# Nanobody design against a Flavobacteriaceae OB-fold nucleic acid binding domain-containing protein

Target: MEAKPEVYLNAETLISHFKNKDENFLEAEKIVSIEGTIKEINSLNNRMTILLEGGVDESACVICDMQTDQTKGLKKFKPKDTIRLKGVFKGFLKDAIFLNCVISQRKINE

Starting nanobody, numbered sequentially along the chain: QVQLQESGGGLVQPGGSLRLSCAASGTSFDSPYVGWYRQAPGKERELVASILIFGRIDYAESVEGRFTISRDNVKNTLYLQMNSLKPEDTAMYYCRDLATNSWGQGTQVTVSS

Predicted complex (target, then binder):
Amino acid sequence: MEAKPEVYLNAETLISHFKNKDENFLEAEKIVSIEGTIKEINSLNNRMTILLEGGVDESACVICDMQTDQTKGLKKFKPKDTIRLKGVFKGFLKDAIFLNCVISQRKINE
Amino acid sequence: QVQLQESGGGLVQPGGSLRLSCAASGTSFDSPYVGWYRQAPGKERELVASILIFGRIDYAESVEGRFTISRDNVKNTLYLQMNSLKPEDTAMYYCRDLATNSWGQGTQVTVSS
């Protein structure tokens, strides 16, 4: 299960590129390490979705659907916290969509 | 293995309506993410609508207000209600289970006078 990220991005950077119509910035199905400020955490039927802010005054966000084994690790996070996730980019509609996301606990600069 | 079969496409006049269906066999649409894509001639497939199992629904800007995605977990069927159809909606429409990367074979929608 330890797929290496192909791309490292900030949520605001990703949203900025798509809002500027740079639709080739990131191909679907790429594994991405995405960092951002939590806008919202949703939970239903033991499944969690994290929304990352897309920027100041920006309504578009990054939607990250978490793998089911990530629920315990997410309990310590709240809106306004910074979080880094790894997931599969699926595309951009109104928001950028990532699936199969996990918390990236590797904040090691080594 | 998930097997997906689209139906409900056809020829319709501008302003008309169609309802697409996508039946799943082998497994259910209990997977977390399902959606409809379309591919117009000479273009890449694009996401049209998606539904998360938590009830979050997203639409492409070009179809918002006109298309409605829905899901019937008892019948293992995903739907796309298409209203106020325009010629630019002409495309092959595919359903997809995003979690398993499964695709259907497609159903053609043609909007023409």

All structures and binding changes described here are computational predictions rather than experimental observations.

## CDR2 and CDR3

The first variant changes the binder's R to Q at position 56 (CDR2), R to Y at position 96 and N to Y at position 101 (both CDR3), and is predicted to be deleterious. No reliable pose emerges. Binder R56 and N101 had little contact to lose, whereas R96 formed a salt bridge with target E29. Removing that charge may contribute, and the starting design remains the incumbent.

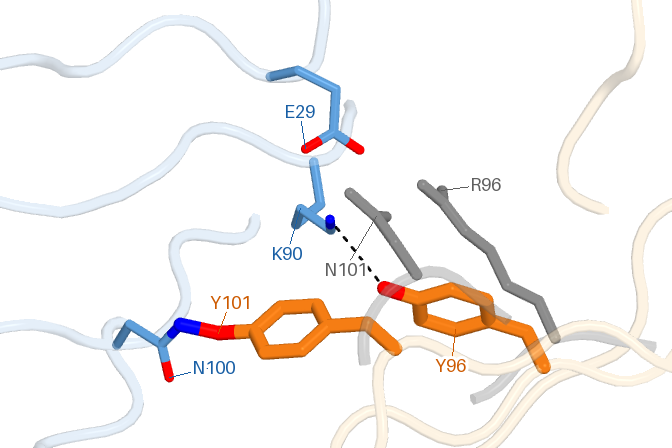
R to Y at position 96 and N to Y at position 101 near target E29, K90 and N100, with old side chains gray, new ones orange and target residues blue. Throughout, dashed lines are the polar contacts of just the one model drawn; the text follows the consensus of the predictions, so the two can differ.

With I to H at position 53 and Y to S at position 59, both in CDR2, the modelled interaction gets much stronger. Histidine keeps isoleucine's contact with target R47 and adds hydrogen bonds to target T49 and D65, plausibly suiting this polar patch. Position 59 stays peripheral. Neither substitution is isolated, and both enter the incumbent.

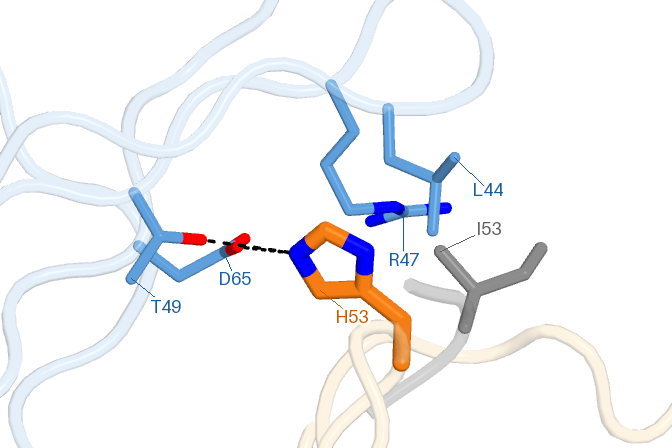
I to H at position 53, beside target R47, T49 and D65.

D to R at position 58 in CDR2 is predicted to be deleterious. Arginine replaces a like-charge pairing with target D95 by a salt bridge, but gives up a hydrogen bond to that residue's backbone and contact with target K94. Those losses may outweigh the charge match here.

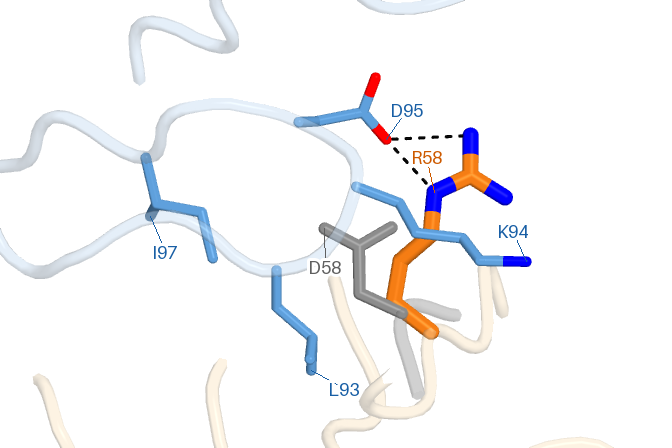
D to R at position 58, beside target L93, K94 and D95.

## CDR1 and the neighboring loops

P to T at position 32 (CDR1) with L to I at position 98 (CDR3) is predicted to be beneficial, and both are kept. The pose shifts. Leucine hydrogen-bonded to target K90 through its backbone, while isoleucine lies against target K90 through L93 and I97, a largely nonpolar surface. Threonine retains little of proline's contact with target R47 and D65.

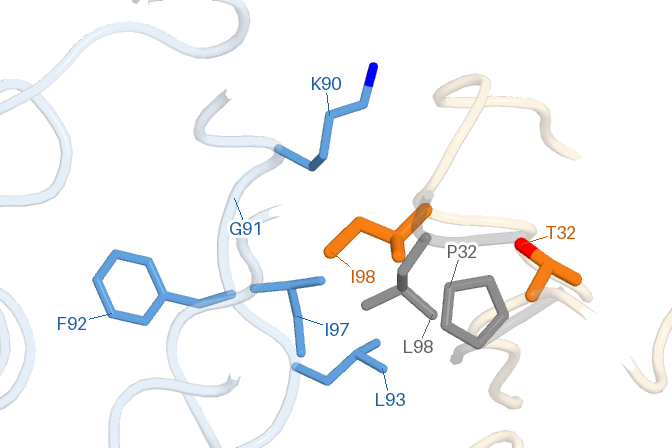
L to I at position 98 and P to T at position 32, with target K90 through L93 and I97, and the old binder overlaid on the new pose.

The modelled interaction becomes much weaker after Y to K at position 33 (CDR1) and R to N at position 56, and the binder has no dependable placement. Tyrosine covered target I63, I97 and L99 and hydrogen-bonded to D65, while arginine paired with target D95. A charge on that hydrophobic patch, the lost salt bridge, or both could be responsible.

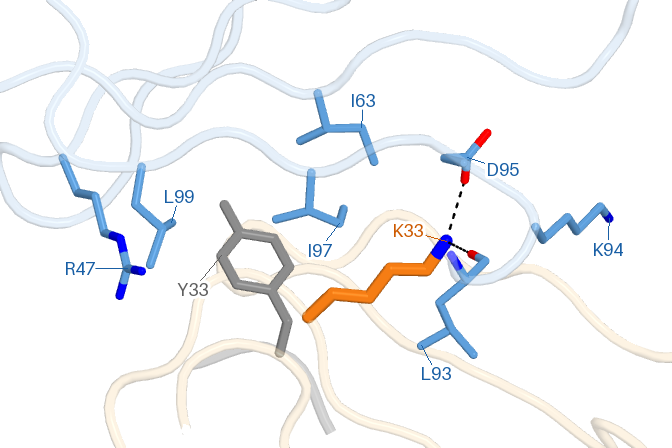
Y to K at position 33, with target I63, I97 and L99.

Combining Y to W at position 33, V to I at position 34 (CDR1) and R to Y at position 96 is predicted to be strongly deleterious. Tryptophan still reaches target I97 and L99 but loses I63 and the hydrogen bond to D65. The other two positions lose only faint contacts, and binder A99 no longer bonds to target K90. The cost cannot be assigned to one substitution.

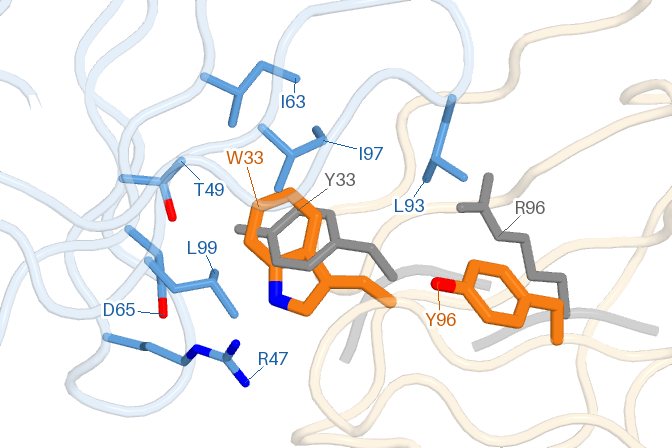
Y to W at position 33 and R to Y at position 96, with target I63, D65, I97 and L99.

Reverting T to P at position 32 strengthens the modelled interaction and gives a new incumbent. Proline rests against target R47, which threonine only grazed, and its rigidity may steady CDR1. The pose shifts again, bringing binder L52 onto target I97 and binder R56 onto target I63. With proline restored, I98 stands as the source of the earlier pair's gain.

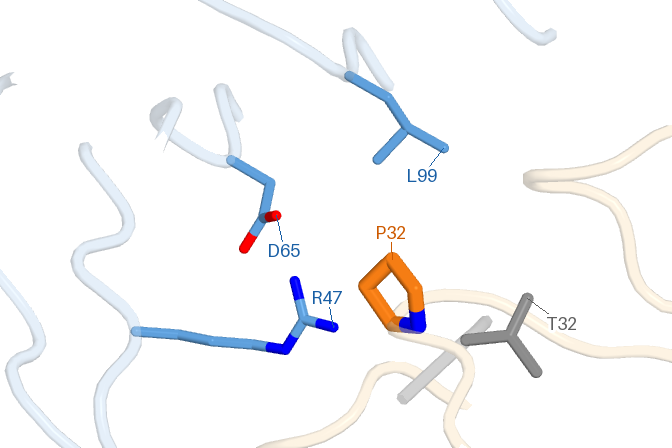
T to P at position 32, beside target R47, D65 and L99.

D to N at position 30 (CDR1) plus S to F at position 59 is predicted to be highly deleterious. Before and after, position 30 only brushes target R47, and position 59 only brushes target L93 and K94. The contacts do not explain the drop.

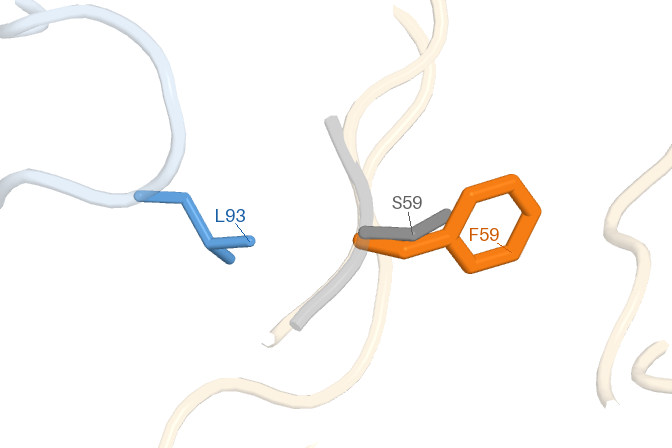
S to F at position 59, near target L93.

## The hydrophobic patch and its polar rim

Y to F at position 33 makes the modelled interaction far weaker. The ring stays on target I97 and L99 but moves from K90 toward I63 and D65. Hydrogen bonds from binder H53 to target D65 and from binder I98 to target K90 disappear. Removing the hydroxyl seems to alter how the neighboring loops sit.

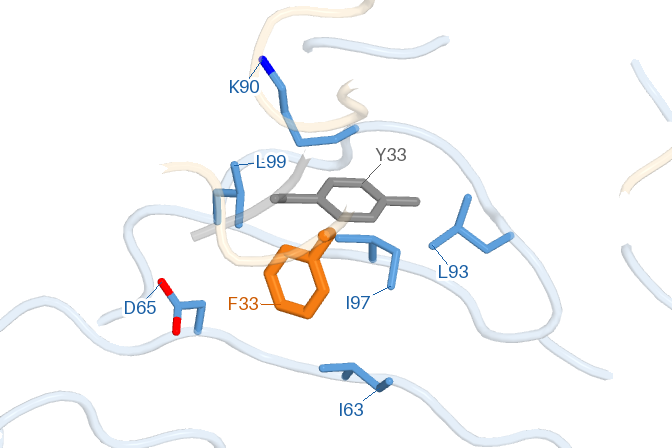
Y to F at position 33, among target I63, D65, K90, I97 and L99.

A variant with Y to I at position 33, H to N at position 53 and I to F at position 98 is predicted to be deleterious. Isoleucine keeps target I97 and L99 but loses K90. Asparagine lies by target L44 without histidine's hydrogen bonds, and phenylalanine lacks the backbone bond to target K90. Any of these losses could matter.

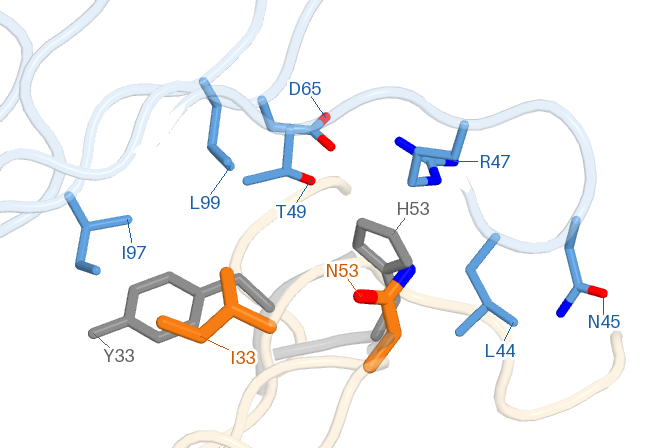
H to N at position 53 and Y to I at position 33, with target L44, T49, D65, I97 and L99.

After L to F at position 52 and F to Y at position 54, both in CDR2, the modelled interaction weakens sharply. The larger residue at 52 reaches only the same target I63 and I97. Tyrosine at 54 keeps target N42 and T49 but loses I63, suggesting little tolerance here for added bulk or a hydroxyl.

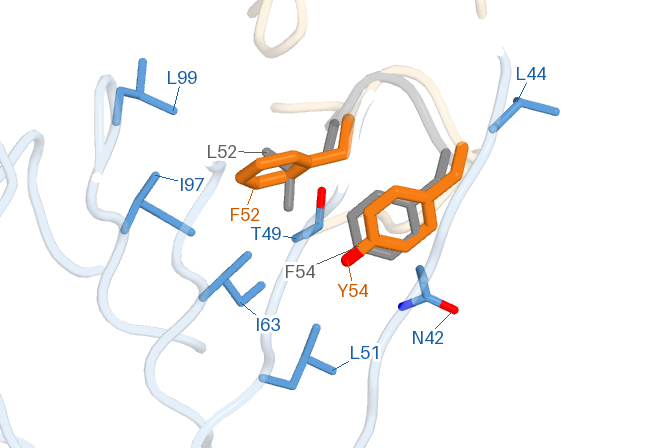
F to Y at position 54 and L to F at position 52, with target N42, T49, I63 and I97.

Together, H to N at position 53, D to R at position 58 and I to F at position 98 are predicted to be beneficial, and all join the incumbent. Arginine now forms its salt bridge with target D95 while retaining K94 and bonding to the backbone of target S59. Asparagine drops histidine's hydrogen bonds but stays against target R47, and phenylalanine preserves the backbone bond to target K90. Binder F54 also reaches target L51. Each substitution appeared earlier in a weaker variant, so context seems important.

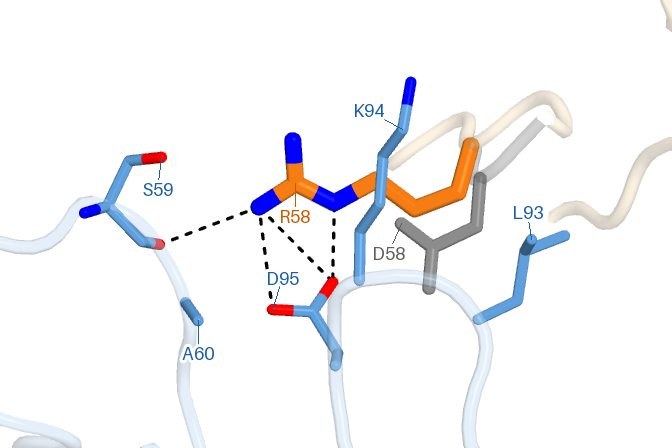
D to R at position 58, beside target S59, L93, K94 and D95.

Y to F at position 33, L to F at position 52 and N to D at position 101 leave the modelled interaction much weaker. Position 33 loses target L99, and position 52 gains no partner. Aspartate trades asparagine's hydrogen bond to target K90 for a spot near target E29, where repulsion may add to the cost.

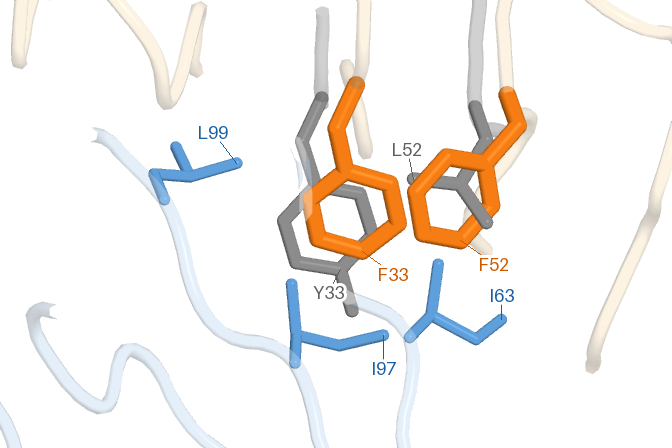
L to F at position 52 and Y to F at position 33, against target I63, I97 and L99.

On its own, Y to L at position 33 is predicted to be deleterious. Leucine keeps target I97 but not L99, and binder F54 slips off target I63. Hydrophobicity alone apparently cannot replace tyrosine's shape and hydroxyl.

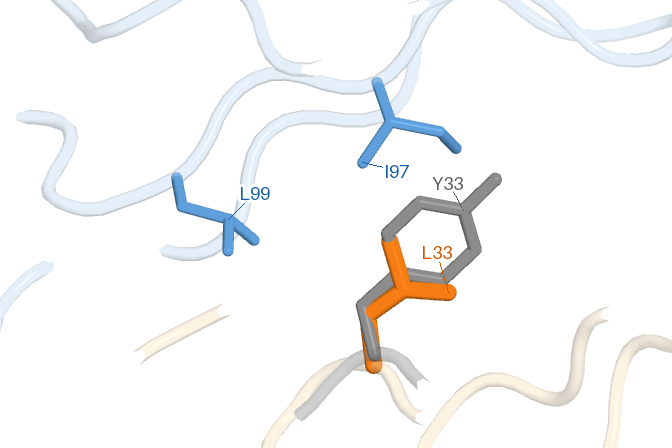
Y to L at position 33, beside target I97 and L99.

## Around target R47 and E29

The modelled interaction is far weaker with P to Y at position 32 and N to W at position 101. Tyrosine holds none of proline's contacts with target R47, D65 and L99, and binder D30 loses its backbone bond to R47. Tryptophan leaves target K90 for A28 and E29, hydrogen-bonding to the latter, which seemingly fails to compensate.

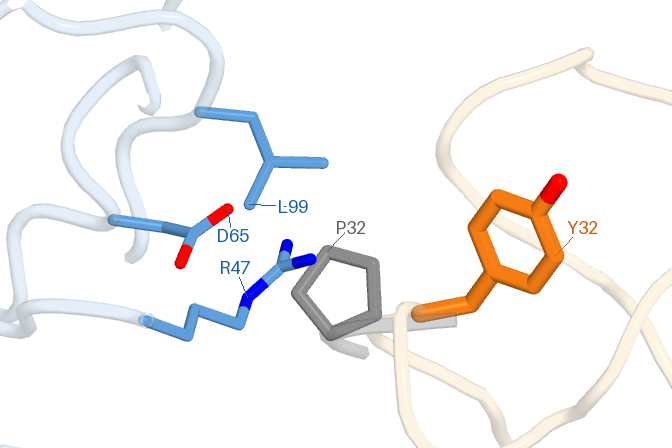
P to Y at position 32, near target R47, D65 and L99.

D to L at position 30 with Y to W at position 33 is predicted to be roughly neutral, so the incumbent stays. Leucine loses the backbone bond to target R47. Tryptophan keeps target I97 and exchanges L99 for K90 and G91. Gains and losses may cancel, and tryptophan is evidently tolerated in this setting.

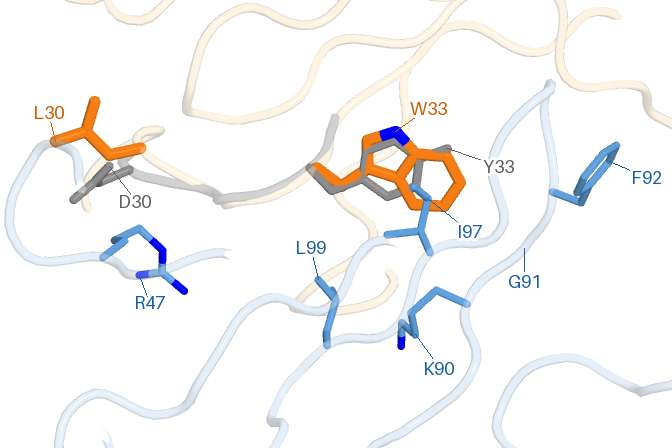
Y to W at position 33 and D to L at position 30, with target R47, K90, G91, I97 and L99.

F to A at position 54 weakens the modelled interaction. The ring spanned target N42, T49, L51 and I63, whereas alanine merely skims target L44 and N45. Leaving that partly hydrophobic strand surface uncovered probably accounts for the loss.

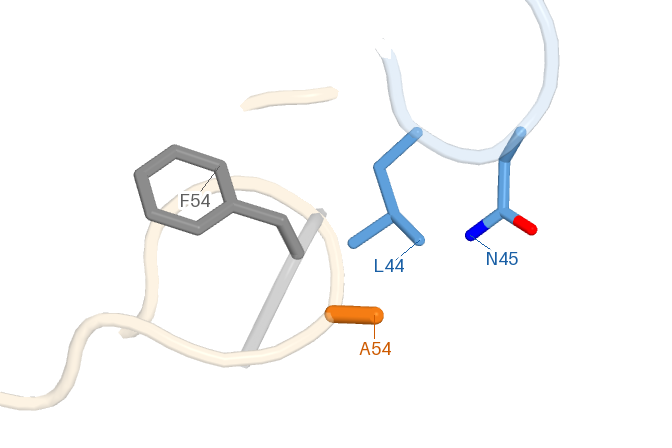
F to A at position 54 near target L44 and N45, with the old binder overlaid on the new pose.

D to V at position 30 with R to E at position 96 is predicted to be strongly deleterious. Valine loses the backbone bond to target R47, and glutamate cannot maintain the salt bridge with target E29. The charge reversal is a plausible cause, though it is not tested alone.

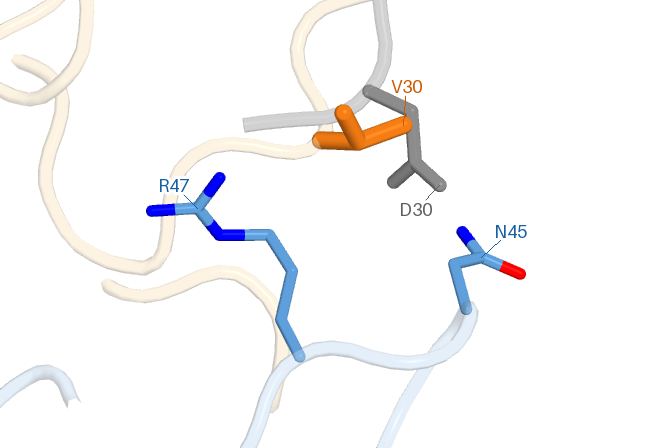
D to V at position 30 near target N45 and R47, with the old binder overlaid on the new pose.

## What the target favors

The best design carries N53, R58, S59 and F98, and is predicted to bind far more strongly than the starting nanobody, with a confidently modelled interface.

Final nanobody: QVQLQESGGGLVQPGGSLRLSCAASGTSFDSPYVGWYRQAPGKERELVASILNFGRIRSAESVEGRFTISRDNVKNTLYLQMNSLKPEDTAMYYCRDFATNSWGQGTQVTVSS

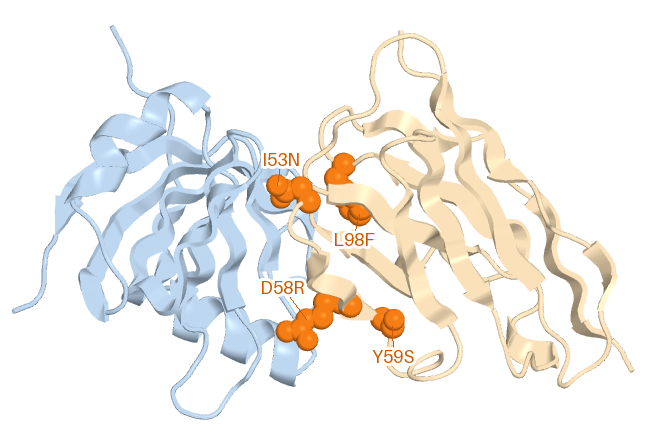
The whole final complex, with the target pale blue, the binder pale orange and side chains that differ from the start as orange spheres.

The predictions favor covering target L51, I63, I97 and L99 with binder Y33, L52 and F54. Position 33 does best with tyrosine, although tryptophan can be tolerated, and position 54 needs more bulk than alanine. Near target R47, they favor a rigid P32, supported by D30 and a polar residue at 53.

Around this core, the favored design matches charges: binder R56 and R58 with target D95, binder R96 with target E29, and framework E64 with target K94. Binder N101 and the backbone of F98 hydrogen-bond to target K90. N53, R58 and F98 are supported only as a set, since R58 alone weakens an earlier modelled complex.

The predictions argue against phenylalanine or leucine at 33 and threonine at 32. On evidence from combined substitutions only, they also discourage larger residues at 32, 52 and 59, lysine at 33, loss of arginine at 56 or 96, and acidic side chains facing target E29.